# Mutating an antibody Fv against a Parcubacteria transcriptional regulator

Target, a putative transcriptional regulator from the Parcubacteria group (possibly a single domain): MSQVISKKTDKKIKNEPVCGKALARGLKIFGDTWTLFIINSLSSGEKRFCELQREVGDLNPVTLTNRLKTLEGEGFIDRKKEAIDKLSVSYLLTKKGRGMLPVLKKIESFAKQYV

Starting Fv: VH: EVQLVESGGDLVKPGGSLKLSCAASGFTFSYKDMSWVRQTPDKRLEWVATISSRSEKTYYPDSVKGRFTISRDNAKNTLYLQMSSLKSEDSAMYYCARSKYVESYFFDYWGQGTLVTVSA VL: DIVMTQSPSSLTVTAGEKVTMSCTSSQSLFDKELGQNELTWYQQKPGQPPKVLIYWASFRESGVPDRFTGSGSGTDFTLTISSVQAEDLAVYYCQNSYSKPPTFGGGTKLELK

A model of the two together, with the target as the first chain:
């Protein structure tokens, strides 16, 4: 003698974390100290490679190049060839890239209070 | 210590010309966008001109466009404002101002100003 | 051009009082890429140039006392001084830093009794 009891099941088998995907994508780009130093250096204006390198603590040129390529590919910085000497390249924040400046200020504020 | 020191303000007649200077120290001048902002006798503040850190872009309001020219000499850490066809409404205290961020129009340091009076 | 309107034009208060002053803009100052309202507050003490107090509507500049608080969004902004001190005698200006031309309000003059 068997009795079948019907149970209502939760339709959500998998739930995405509310901010997990976006945070993960953000940390993949910005969870790197050198990337944040580059953005901070460019916050005041465009800079050439050697100026950037000096400001971020004389970072290895290959590493700096790779970080700049990632930021450019994601649309946070632009490269600009200098008109006069045309052999020089400058880097500048895009409008999208400027959106990281409030984030840096919040990190600074938190560190000032708790670190 | 960041310092901005303006000079060149004078009494001039309408239609005259004047060149203002601003000596900058205590920061890397060539990394910063720079502006002129004036304060008229009624204490109103008015933006006058901006020049990008590498002198590639200049911006002016319609009230001074064609009459004023902003320039900079990064080797001398000096900002300039060449004013021509001066009018009585150009009478003001002229401040040299530094932008905190690129393409930003808020100014984290101001000089003490230089007075321009345009009077017949 | 974005018109910035400040009120009141002047205030007279006793030291230790809380002061609130208003700034409205003719257009929203919210920049969605920056994620901030590009509204700046300046203090100008007698005989001195303007000095930045607050940027992005609510971010306090380094060295500015905690009694200064910026708030608001969109078109309506407020500067609050929680306990006014003698050295706060000044004219306070708000500024549209969102678009060209950057425009200033007419100022609020704070006087102490």

The site combines a helix end and loop, from target Ser43 to Lys47, with acidic Glu51 and Glu55 and a lysine-rich helical stretch around Leu101 and Pro102. VH covers the loop and the acidic residues, while VL lies along the lysine-rich stretch. Numbering is sequential within each chain, and Fv residues are marked VH or VL.

All structures are models, and every binding outcome is predicted from them rather than measured. Each mutant is compared with the baseline, the best design up to that point.

## VH V102H + VL S62D

This mutant is predicted to improve binding and becomes the baseline. In CDR-H3, VH His102 keeps the valine's backbone hydrogen bond to target Ser43 and its contact with Gly45, while side-chain packing shifts from Ser43 to Ser44. VH Tyr31 gains a backbone hydrogen bond to Ser44. VL Asp62 sits near the like-charged target Glu108, so the histidine seems the likelier contributor, though neither mutation is tested alone.

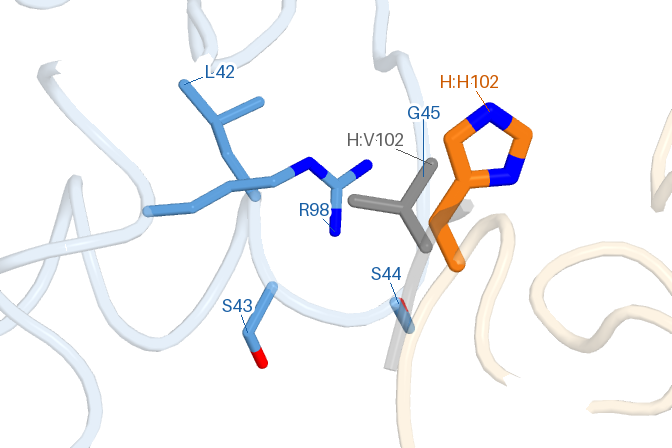
VH V102H beside target Ser43, Ser44 and Gly45, with the old side chain gray, the new one orange and target residues blue. Throughout, dashed lines are the polar contacts of just the one model drawn; some don't hold up in repeat predictions, and the text doesn't count them.

## VL E33S

E33S leaves predicted binding about the same, and the baseline stands. Serine in CDR-L1 rests against target Lys95 as glutamate did, suggesting that the charge adds little here. VH Tyr31 loses contact with target Glu51 at no evident cost.

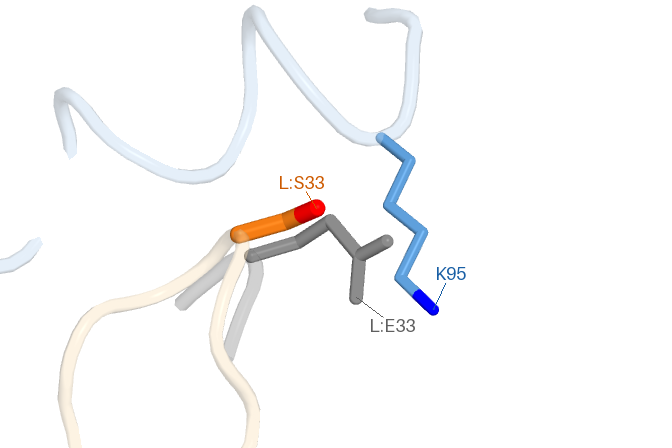
VL E33S next to target Lys95.

## VH R54F + VH E103D

The modelled interface deteriorates with this pair. VH Arg54, in CDR-H2, forms a salt bridge with target Glu51 and a hydrogen bond to the Glu46 backbone. Phenylalanine can form neither and merely lies against Glu46. VH Asp103 loses the glutamate's marginal contact with target Arg98, and the bond from VH Tyr31 to Ser44 disappears.

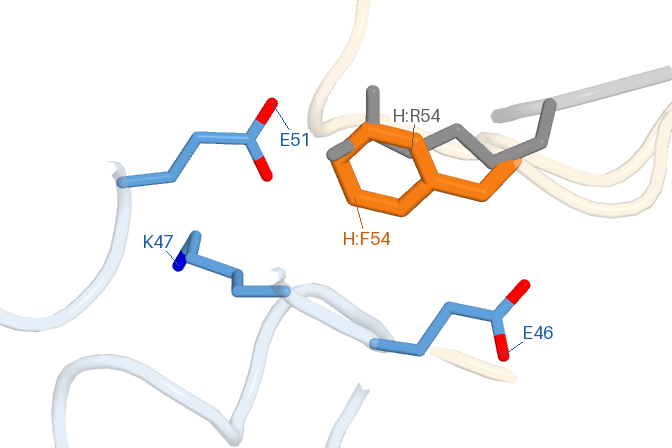
VH R54F with target Glu46, Lys47 and Glu51.

## VH K32P + VH R54M + VL E33D + VL D62L

This combination falls far behind in the prediction and cannot be placed reliably on the target. Methionine lacks the charge that VH Arg54 offers target Glu51, and proline may distort CDR-H1 where VH Lys32 meets target Ser44. Without a dependable model, these explanations remain conjecture.

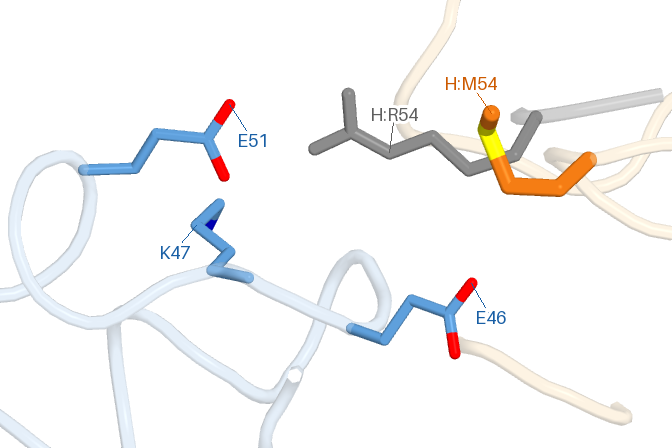
VH R54M with target Glu46, Lys47 and Glu51.

## VH R54G

R54G alone is predicted to diminish binding. Glycine gives up the salt bridge and hydrogen bond and only grazes target Glu46. VH Tyr31 also loses its contacts with target Ser44 and Glu55, and VH His102 leaves Ser44, suggesting that the arginine helps seat the neighboring loops.

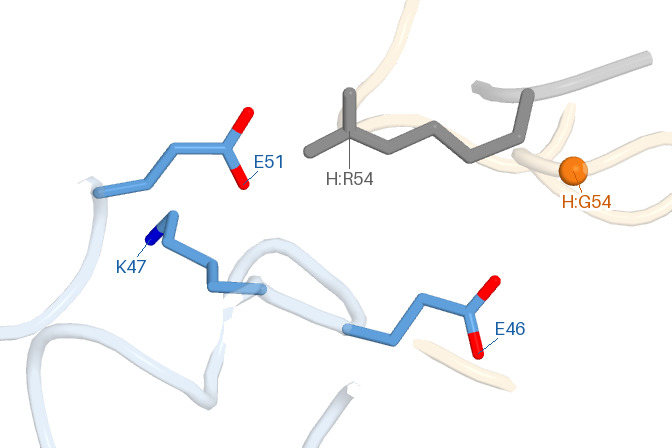
VH R54G with target Glu46, Lys47 and Glu51.

## VH Y101F + VL E33W + VL Y55A + VL F59W

These mutations are predicted to impair binding severely, and the binding mode becomes uncertain. In the baseline, VH Tyr101 lies against target Ser43 and Leu101, VL Phe59 covers Pro102, Lys105 and Lys106, and framework VL Tyr55 skims Lys105. Reshaping these aromatics while adding bulk beside Lys95 may spoil the fit, but no single mutation can be blamed.

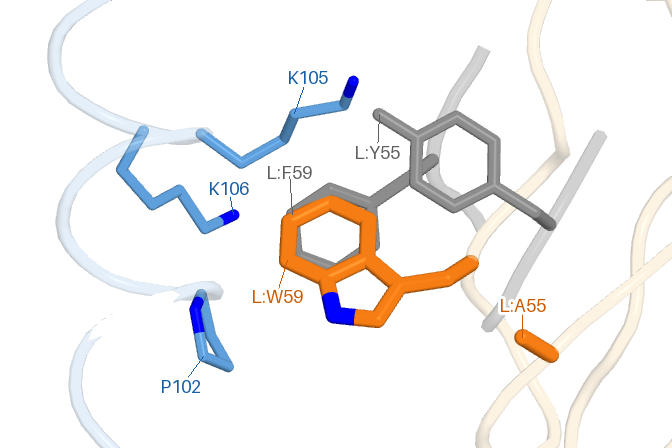
VL F59W and VL Y55A near target Pro102, Lys105 and Lys106.

## VH H102E + VL E33D

The pair is predicted to destabilize the complex. VH Glu102 retains the backbone bond to target Ser43, but loses the Ser44 contact and puts a negative charge near Glu46, a plausible penalty. VH Tyr31 also loses its bond to Ser44, and a new salt bridge from VH Arg54 to Glu46 apparently does not compensate. VL Asp33 still contacts target Lys95.

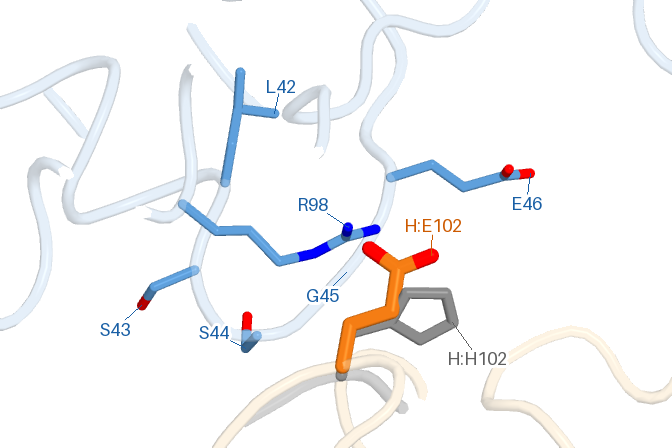
VH H102E with target Ser43, Ser44, Gly45 and Glu46.

## VH R54K + VH E56D + VL F59D + VL D62Q

This mutant comes out behind in the prediction. VH Lys54 preserves the salt bridge to target Glu51 but not the bond to the Glu46 backbone. VL Asp59 touches only Lys105, abandoning Pro102 and Lys106.

Several changes look favorable: VH Asp56 pairs with target Lys80, VL Gln62 removes the charge near Glu108, VL Arg60 gains a backbone bond to Lys105, and VH Lys100 no longer crowds that lysine. The lost hydrogen bond and aromatic packing may outweigh them.

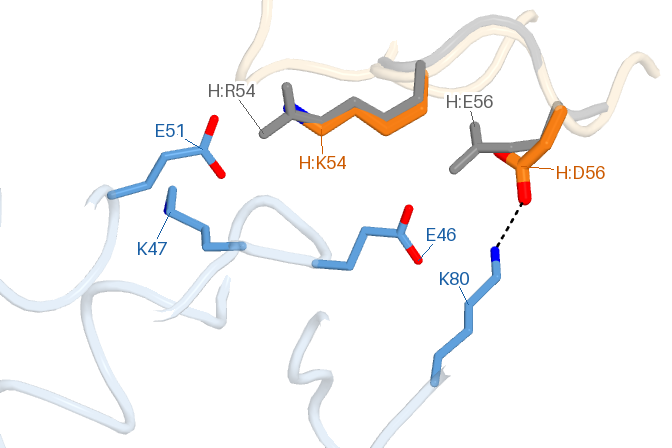
VH R54K and VH E56D with target Glu46, Glu51 and Lys80.

## VH Y101W

Y101W is predicted to impair binding greatly, leaving no trustworthy model of the complex. The larger indole may not suit the space that tyrosine occupies against target Ser43 and Leu101.

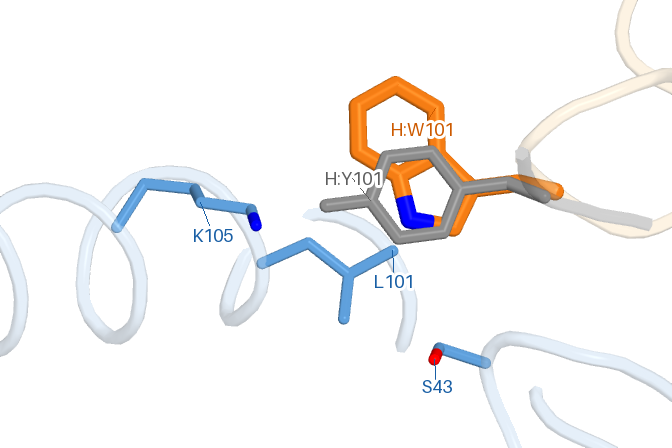
VH Y101W with target Ser43, Leu101 and Lys105.

## VH Y101M

With Y101M, the modelled interface deteriorates. Methionine only brushes target Ser43, Leu101 and Lys105, and VH Tyr31 loses its bond to Ser44. A flexible chain seems a poor substitute for the flat tyrosine ring.

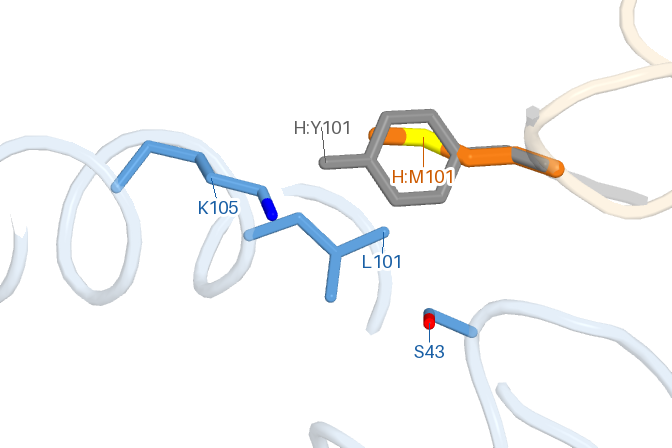
VH Y101M with target Ser43, Leu101 and Lys105.

## VL Q36E

Q36E is predicted to boost binding and joins the baseline. This CDR-L1 residue rests on target Pro102 both before and after, so the contacts do not explain the gain. A negative charge may suit the lysine-rich surroundings, although no new salt bridge appears.

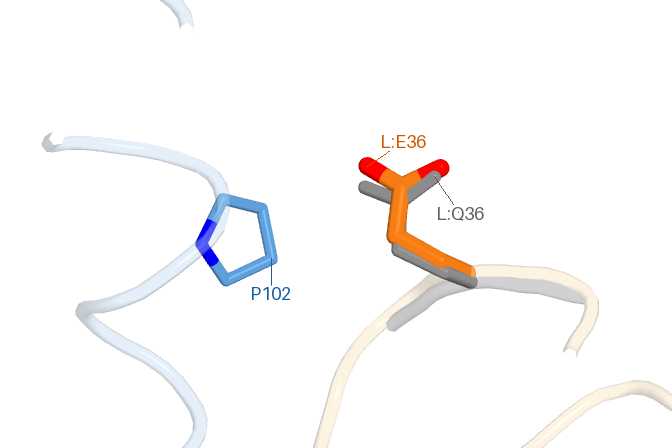
VL Q36E against target Pro102.

## VH K32F

The modelled interface improves with K32F, which is carried forward. Phenylalanine contacts target Ser44, as lysine did. Its rigid ring may offer a better packing surface, or removing a positive charge may help against this basic target.

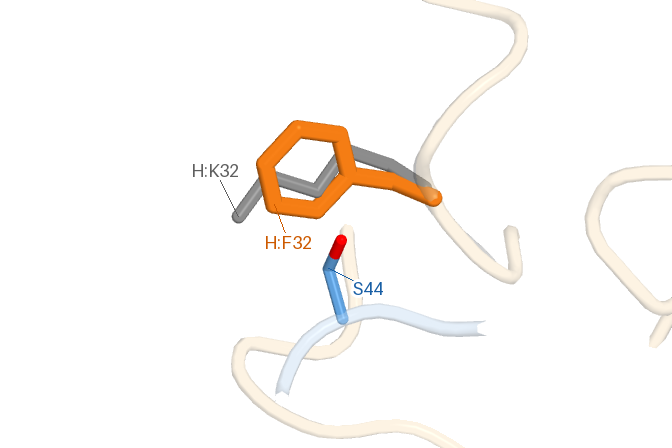
VH K32F against target Ser44.

## VH Y101W with VH Phe32 and VL Glu36

On this baseline, Y101W is predicted to diminish binding, though less drastically than before. Tryptophan now settles against target Ser43 and Leu101, the same partners as tyrosine. Reaching the same residues is apparently not enough, and ring shape or the hydroxyl may matter.

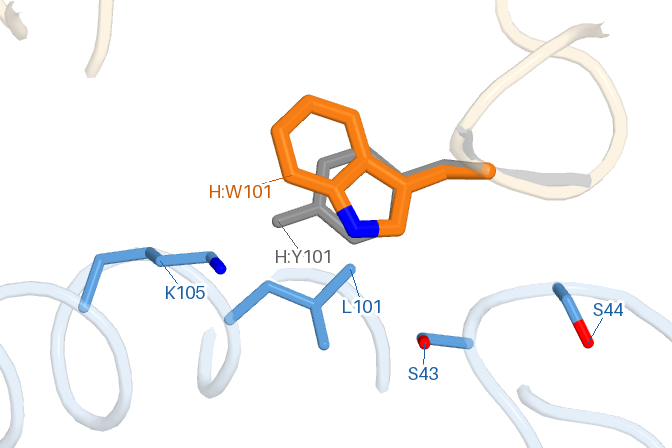
VH Y101W with target Ser43, Ser44, Leu101 and Lys105.

## VH S99G + VH E103G + VL N37S + VL D62S

This mutant is predicted to stabilize the complex and becomes the baseline. Restoring VL Ser62 trades a salt bridge with target Lys112 for a hydrogen bond and removes the like charge near Glu108. VH Gly103 gives up the salt bridge that glutamate makes with target Arg98 in the preceding baseline. VH position 99 and VL position 37 make no persistent target contact.

Elsewhere, VL Glu33 gains target Lys96, while VH His102 leaves Ser44 and VL Trp56 leaves Lys105. Reduced repulsion or a more flexible CDR-H3 could explain the gain, but the contributions cannot be separated.

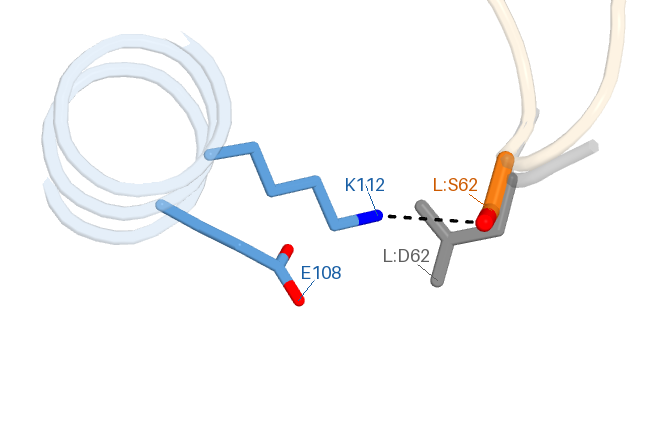
VL D62S with target Glu108 and Lys112.

## VH H102Y + VH G103N + VH F106E + VL E61D

The modelled interface deteriorates sharply with these mutations. VH Tyr102 keeps the backbone bond to target Ser43 and the Gly45 contact, and adds Ser44 and Leu92, while VL Tyr55 gains Lys105. The other mutated residues have no lasting target contact, so the contacts do not account for the decline. Replacing VH Phe106 with a charged residue might disturb packing within the Fv.

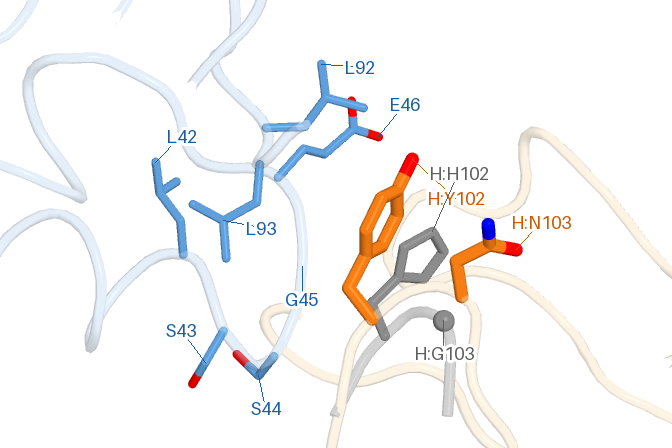
VH H102Y and VH G103N with target Ser43, Ser44, Gly45 and Leu92.

## VH K100N + VH Y101W + VL L34K + VL S62I

This set lands far behind in the prediction, without a reliable placement. VH Asn100 removes a positive charge near target Lys105, but the mutant also carries VH Trp101, already unfavorable alone. VL Lys34 replaces a hydrophobic partner of target Pro102 with a charge, and VL Ile62 has no hydroxyl to offer Lys112.

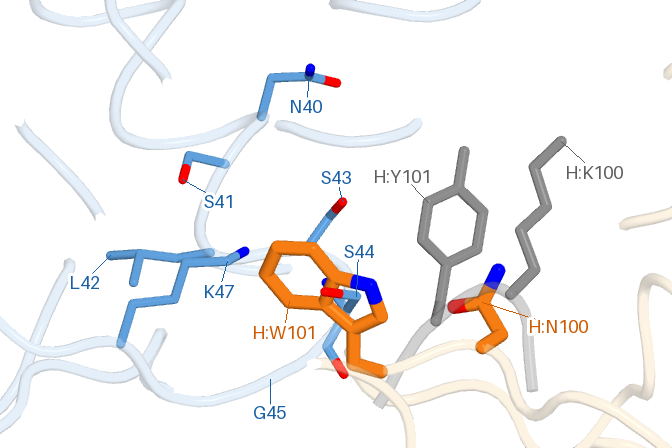
VH Y101W and VH K100N, laid onto the baseline's pose, near target Ser43, Ser44 and Gly45.

## Final design and what the target favors

The best design carries VH K32F + S99G + V102H + E103G and VL Q36E + N37S, with VL Ser62 restored. Its interface is confidently modelled, and it is predicted to bind far better than the starting Fv.

Final Fv: VH: EVQLVESGGDLVKPGGSLKLSCAASGFTFSYFDMSWVRQTPDKRLEWVATISSRSEKTYYPDSVKGRFTISRDNAKNTLYLQMSSLKSEDSAMYYCARGKYHGSYFFDYWGQGTLVTVSA VL: DIVMTQSPSSLTVTAGEKVTMSCTSSQSLFDKELGESELTWYQQKPGQPPKVLIYWASFRESGVPDRFTGSGSGTDFTLTISSVQAEDLAVYYCQNSYSKPPTFGGGTKLELK

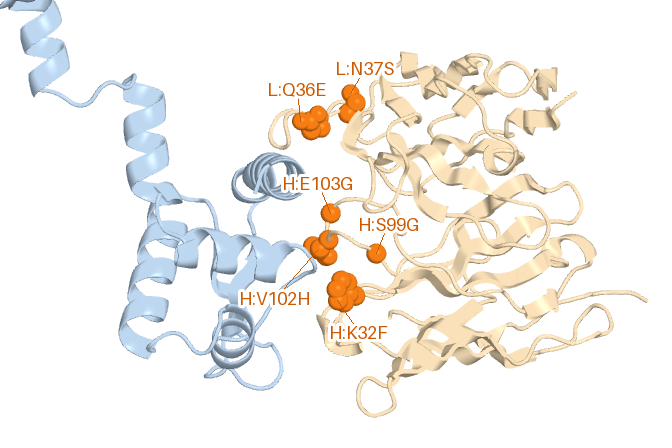
The final complex, with the target pale blue, the Fv pale orange and side chains that differ from the start as orange spheres.

The predictions favor arginine at VH 54, paired with target Glu51, and tyrosine at VH 101, against Ser43 and Leu101. Along the target loop, they favor VH Phe32 at Ser44, supported by VH Tyr31. Histidine at VH 102, whose backbone bonds to Ser43, is also favored, though only tested in combinations.

On the lysine-rich helix, the favored design covers target Pro102 with hydrophobic VL Leu34, Trp56 and Phe59, alongside acidic VL Glu36. A small polar residue at VL 62 serves Lys112, and VL 33 tolerates serine.

The predictions argue against removing the VH Arg54 side chain and against tryptophan or methionine at VH 101. More tentatively, they disfavor an acid at VH 102 near target Glu46, the loss of the VL Phe59 ring, and a charge at VH 106.